A phenylalanine in a loop of the target, a MarR family transcriptional regulator from Roseobacteraceae, offers its ring to both helices of a 78-residue minibinder. The binder's first helix runs on past hydrophobic and charged side chains, and its connecting loop reaches a further group of target helices. Every structure and every effect on binding described here is a computational prediction, not a measurement.

Target sequence: MADAARGLMFFLRDLPDLDMIAGFGPATGGADPDAILSQLNALRDASLRLRRIERFLSSHGFSQAQFLTIMVIVREPGRDALSPAEIAARLDVSRPVLSKMLVTMERNGLVTRLADKTDGRRSEISPTTEGRARFDALLPGYFEALMSPLPQT

Starting binder: SMTREEEGEAFFEAFSQVPYIAYEAKLRQGLSVAGVDVGDTDGFTPEDIAQIKRDARREYEASVAALRRRIDATLAAE

Computed backbone of the complex, before any changes:
Amino acid sequence: MADAARGLMFFLRDLPDLDMIAGFGPATGGADPDAILSQLNALRDASLRLRRIERFLSSHGFSQAQFLTIMVIVREPGRDALSPAEIAARLDVSRPVLSKMLVTMERNGLVTRLADKTDGRRSEISPTTEGRARFDALLPGYFEALMSPLPQT
Amino acid sequence: SMTREEEGEAFFEAFSQVPYIAYEAKLRQGLSVAGVDVGDTDGFTPEDIAQIKRDARREYEASVAALRRRIDATLAAE
Repeated sequence: MADAARGLMFFLRDLPDLDMIAGFGPATGGADPDAILSQLNALRDASLRLRRIERFLSSHGFSQAQFLTIMVIVREPGRDALSPAEIAARLDVSRPVLSKMLVTMERNGLVTRLADKTDGRRSEISPTTEGRARFDALLPGYFEALMSPLPQT
Repeated sequence: SMTREEEGEAFFEAFSQVPYIAYEAKLRQGLSVAGVDVGDTDGFTPEDIAQIKRDARREYEASVAALRRRIDATLAAE
């Protein structure tokens, strides 16, 4: 809703001016006002880009976390599967929470579990042929959402 | 022109956005793992989702309180 977006997005629409920043130097530890404004703009840009990415992926039925799960596996050098612990570490989520998501992804045909050859209780996760095809099909739109110019203020 | 107190409130409003962006990022990540963004929360209870929300909110509230204290100290030192 536009009202919620406006209330949450004050910072993302309008940046504070340099005089406001300079007037509260002690509260910022005396940092250079121009450097602060540059960092605030970078945070605004990152927030807006993350929202575009989420909207793009969800409009295609793919959660951002599910997409990133496949991405971290695909991009691992010399590997085509990762353990749940390795995936959880790369996504910075707890192992129990990740395990619940992986059950859903497996049920939906996006990933499969492969037995770990050194320990049959430790399975590795690999994209299915369909999961990889869906990931590959979305990758150009993902990068478009990431790289497109942001609306001017 | 603004009073010093009014300037402090404007500064607070502008800079509370910093912890807010961190809060929003943490919340969006957790809800995405739970499948909320795609309407498929299979495997996650309502309590799991409520806990995700509480965790993100807790850090945000602490950060906002810390920001308020720094502004108050700045005004008091003048």

Mutations always refer to the binder. Each variant is built on and compared with the template, the best design so far.

Following R70A, predicted binding to the target is reduced. Arg70, on the second helix, lies against target Ala27 and hydrogen bonds to its backbone. Alanine is too short and has no side-chain donor, which probably explains the loss. Binder Arg4 also lets go of target Gly23 and Phe24. The starting design remains the template.

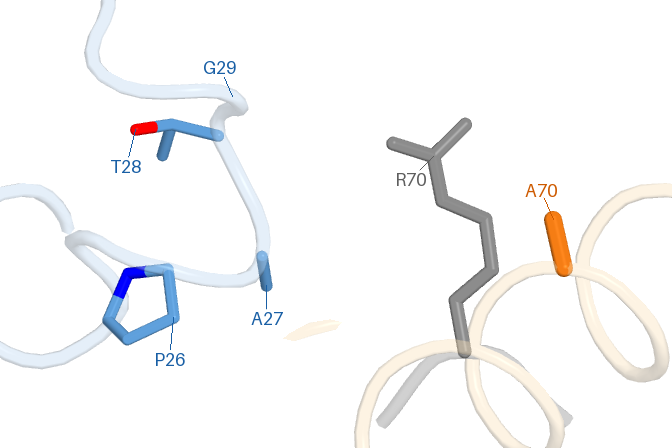
R70A near target Pro26, Ala27 and Thr28, with the old side chain gray, the new one orange and target residues blue. In every panel, a dashed line is a polar contact in that particular model; the text counts only contacts that most of the models share.

In this binder, A14K boosts predicted binding. Ala14, on the first helix, meets only target Pro16. Lysine keeps that contact, reaches Met20, and forms a salt bridge and a backbone hydrogen bond with Asp14. A long hydrocarbon stem with a positive tip seems well suited to a nonpolar patch bordered by an acid. A14K enters the template.

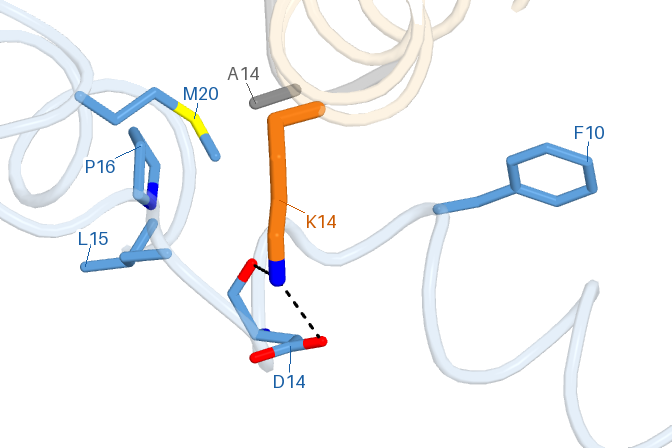
A14K beside target Asp14, Pro16 and Met20.

If the binder takes on F11Y+Y20I, its engagement with the target will likely be severely impaired. The complex cannot be modelled reliably. In the template, binder Phe11 sits among target Met20, Phe24, Ala27 and Thr28, while binder Tyr20 has no stable contact. An added hydroxyl may fit poorly in that largely nonpolar pocket, but neither mutation is tested alone.

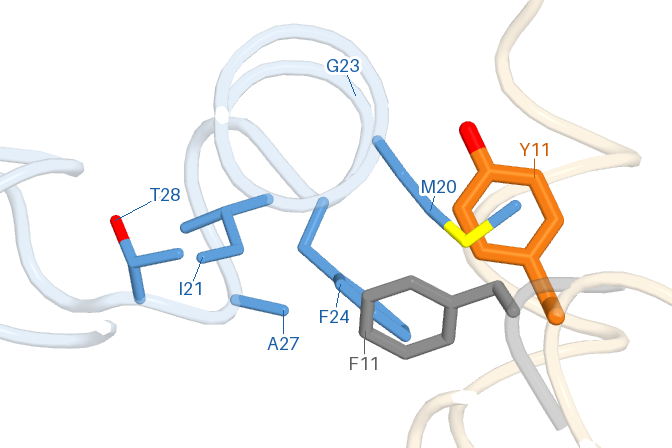
F11Y among target Met20, Phe24, Ala27 and Thr28.

The E13Y+K14V+R28E+Q29M variant is predicted to be a much weaker binder than the template. Tyr13, Val14 and Met29 all find hydrophobic partners, but the salt bridges from Lys14 to target Asp14 and from Arg28 to target Glu54 disappear. Binder Arg4 and Glu7 also leave target Phe24. The new nonpolar contacts apparently cannot make up for these combined losses.

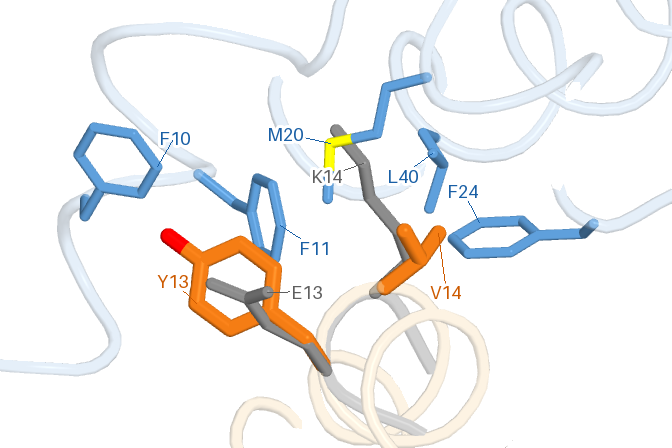
K14V and E13Y near target Phe10, Met20 and Phe24, with the old binder laid onto the new pose.

Given V38E, the variant is expected to roughly equal the template in binding. Val38, in the binder's loop, rests against target Ser58, Gly61, Phe62 and Ser63. Glutamate covers much the same surface and hydrogen bonds to Ser58, while a few contacts elsewhere fade. The position appears to tolerate a charge without profiting from it, and valine stays.

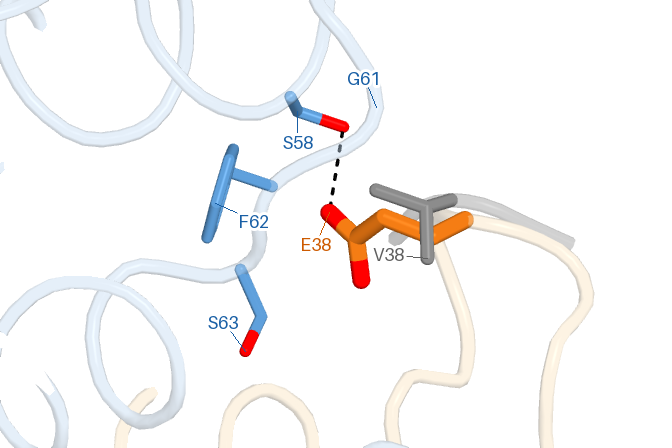
V38E beside target Ser58, Gly61, Phe62 and Ser63.

Following F11M+K14R+V33F+F44E, predicted binding is sharply reduced, and no dependable pose emerges. The set removes the ring at position 11, alters the partner of target Asp14, adds bulk where Val33 fits against target Ala65, Val93, Val97 and Met101, and puts an acid where Phe44 covers target Val97, Lys100 and Met101. Any of these could contribute.

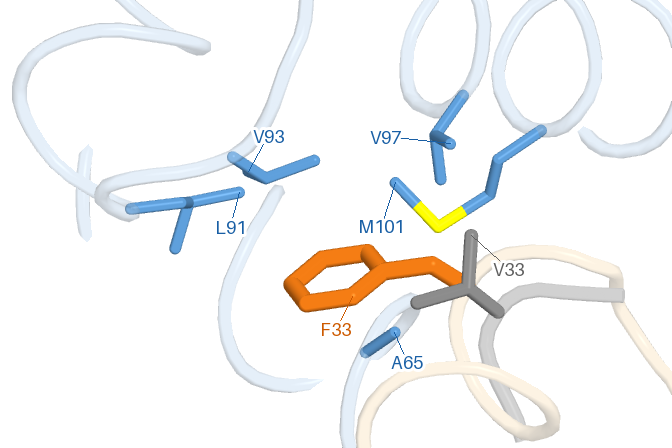
V33F among target Ala65, Val93, Val97 and Met101.

In this binder, K14L+Y20R+I21L+T74A greatly reduces predicted binding. The placement of the binder is again uncertain. Leucine cannot form the salt bridge of Lys14, and alanine lacks the hydroxyl with which Thr74 can bond to the backbone of target Ala27. Both are plausible costs, though inseparable from the changes at positions 20 and 21.

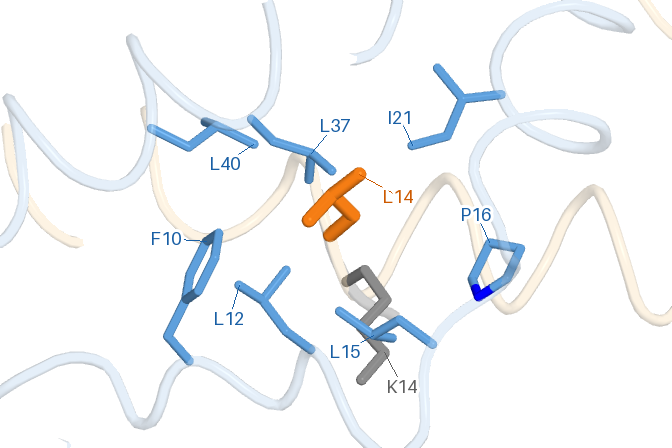
K14L near target Phe10, Leu15 and Pro16.

If the binder takes on Q29W+G43D, its engagement with the target will likely be enhanced. Gln29, late in the first helix, hydrogen bonds to the backbone of target Leu91. Tryptophan gives that up and spreads across Gln64, Ala65, Leu68, Leu91 and Val93, a mostly hydrophobic surface suited to a broad ring. In the loop, Gly43 only grazes target Lys100, whereas aspartate meets Val103, hydrogen bonds to Thr104 and pairs with Arg107. Either mutation could supply the gain, and both enter the template.

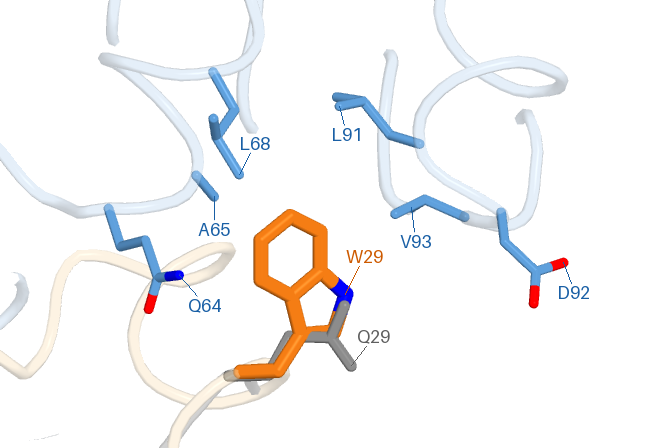
Q29W against target Ala65, Leu68, Leu91 and Val93.

The D40Q+R57D variant is predicted to bind about as well as the template. Loop residue Asp40 pairs with target Arg107 and hydrogen bonds to Asn108. Glutamine trades the salt bridge for a hydrogen bond to Gln66, seemingly an even exchange. Position 57 has no lasting target contact with either charge. Neither mutation is kept.

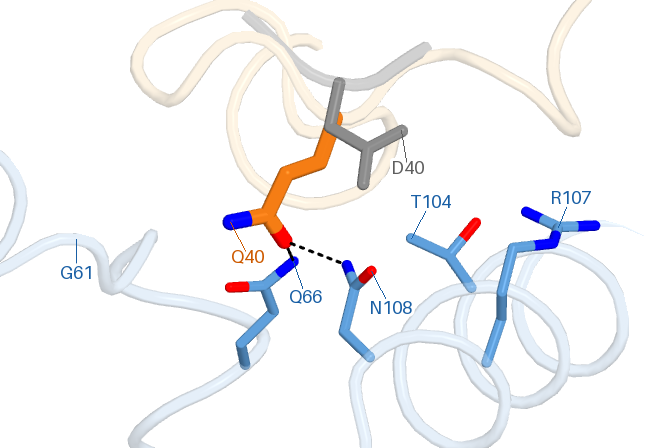
D40Q near target Gln66, Arg107 and Asn108.

Given F11I, the variant is expected to fall short of the template in binding. Isoleucine still touches target Phe24 but loses Met20, Ala27 and Thr28, and binder Arg4 and Glu7 come away from Phe24. The pocket seems to need the reach and flat face of phenylalanine, beyond hydrophobicity alone.

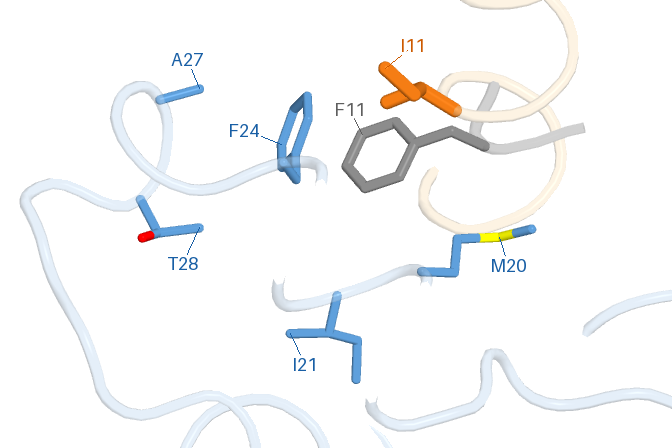
F11I among target Met20, Phe24, Ala27 and Thr28.

Following F11G+R28S+D40Q+R70Y, predicted binding drops steeply. Glycine all but empties the pocket that binder Phe11 fills, and Ser28 makes a hydrogen bond to target Glu54 in place of a salt bridge. Gln40 bonds to target Gln66 and Asn108 as before, and Tyr70 preserves the contacts with target Ala27. Given the isoleucine result, the missing ring is the leading suspect.

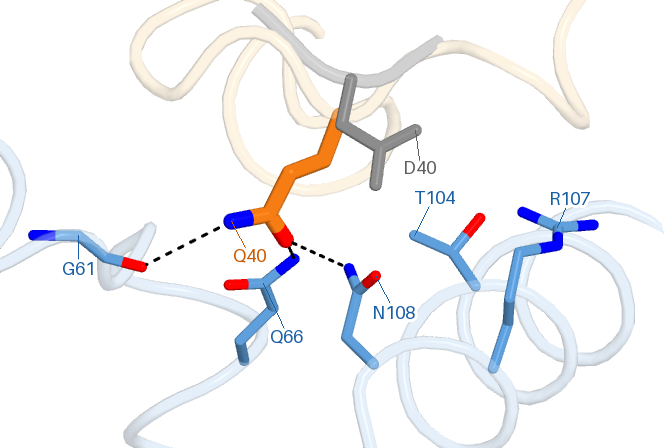
D40Q beside target Gln66, Thr104 and Asn108.

In this binder, D37P+L75V reduces predicted binding. Asp37 lies against target Ser63, whereas proline only brushes that area, and binder Val38 loses Ser63 too. Val75, near the end of the second helix, still meets target Phe24, though it is shorter than leucine and less favorable in a helix. The contacts do not settle which change matters.

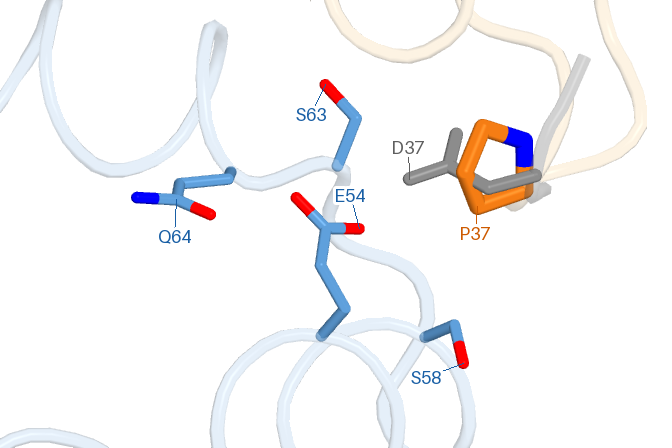
D37P near target Glu54, Ser58 and Ser63.

If the binder takes on V18M+L75M, its engagement with the target will likely be impaired. Met18 reaches target Leu40 and Leu43 more fully than valine does, and Met75 keeps target Phe24. However, binder Phe11 loses target Met20, and binder Arg4 loses Gly23 and Phe24. The longer side chains may unsettle the first helix.

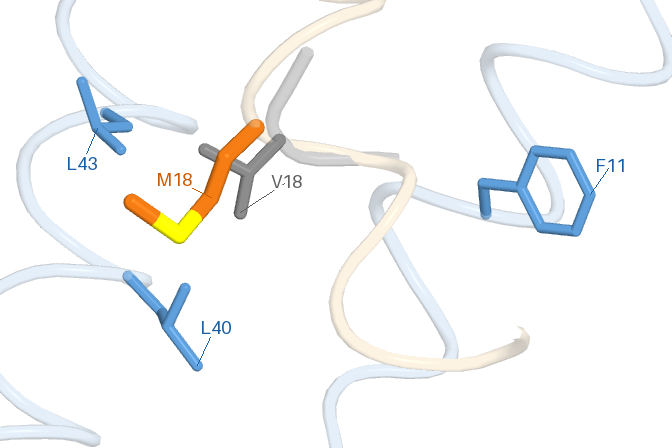
V18M near target Phe11, Leu40 and Leu43.

The D40Q variant is essentially no different from the template in predicted binding. On its own, glutamine again gives up target Arg107, gains Gln66 and keeps Asn108. This supports the idea of an even exchange, and the template stands.

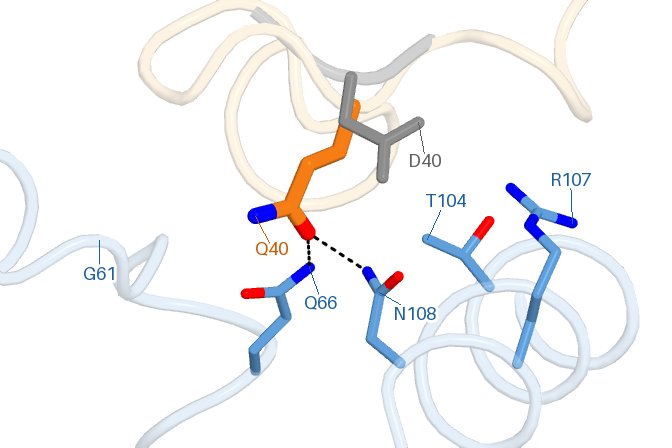
D40Q among target Gln66, Arg107 and Asn108.

Given D37P+D40Q+D43G+P46E, the variant is expected to surpass the template in binding. Gln40 hydrogen bonds to target Gln66, and Pro37 barely meets the target. Restoring Gly43 removes another salt bridge to target Arg107, but the binder backbone at both 42 and 43 now hydrogen bonds to target Thr104. Position 46 has no stable contact before or after. The loop may settle into a better shape, though no single mutation can be credited. This becomes the template, and its retention of Trp29 without Asp43 hints that tryptophan drives the earlier gain.

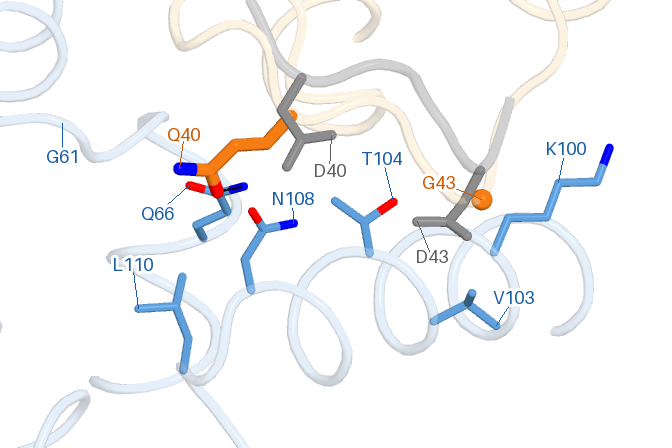
D40Q and D43G near target Gln66, Thr104 and Asn108.

Following E7P+F15N+R28Q+D48E, predicted binding is greatly reduced, with no trustworthy model of the complex. Proline may disrupt the first helix where Glu7 meets target Phe24. Asparagine puts a small polar group where Phe15 contacts target Pro16, Ile21, Thr28, Ile36 and Leu40. Gln28 lacks the charge to pair with target Glu54, and Glu48 lengthens the partner of target Lys100. Their separate effects are unknown.

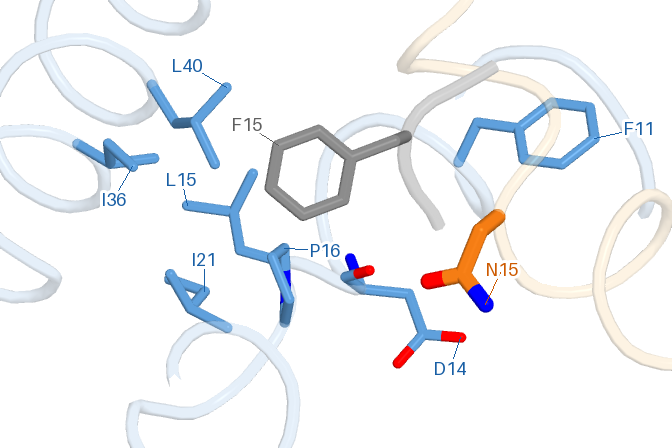
F15N near target Pro16, Ile21, Ile36 and Leu40, with the variant laid onto the earlier design's pose.

The best design overall carries A14K+Q29W+D37P+D40Q+P46E, with position 43 back at glycine. It is predicted to bind far better than the starting design, through a confidently modelled interface.

Final binder: SMTREEEGEAFFEKFSQVPYIAYEAKLRWGLSVAGVPVGQTDGFTEEDIAQIKRDARREYEASVAALRRRIDATLAAE

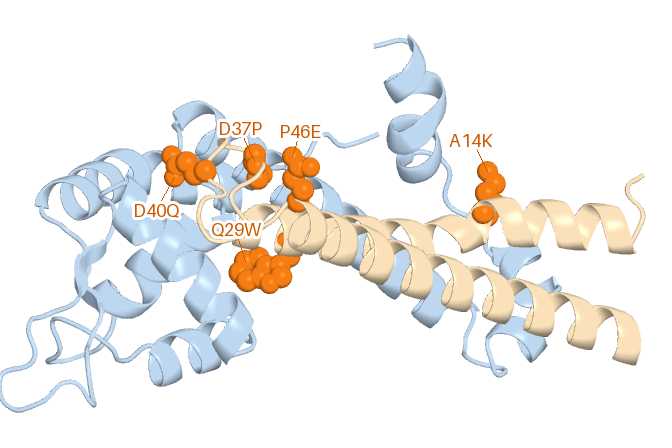
The final complex, with the target pale blue, the binder pale orange and side chains that differ from the start as orange spheres.

For this target, the predictions favor a binder that surrounds target Phe24, with phenylalanine at binder position 11 and support from Arg4, Glu7, Thr74 and Leu75. They favor lysine at 14 for target Asp14, and a long hydrogen-bond donor at 70 for the backbone of target Ala27. Evidence from combined mutations also points to a broad aromatic at 29, the hydrophobic Phe15, Val33 and Phe44, and Arg28 opposite target Glu54. The loop is more tolerant, accepting valine or glutamate at 38 and aspartate or glutamine at 40, and its best version holds target Thr104 through the backbone. The predictions argue against shrinking the side chains at 11 or 70, and against adding hydrophobic contacts at the expense of the first helix's salt bridges or its hold on target Phe24.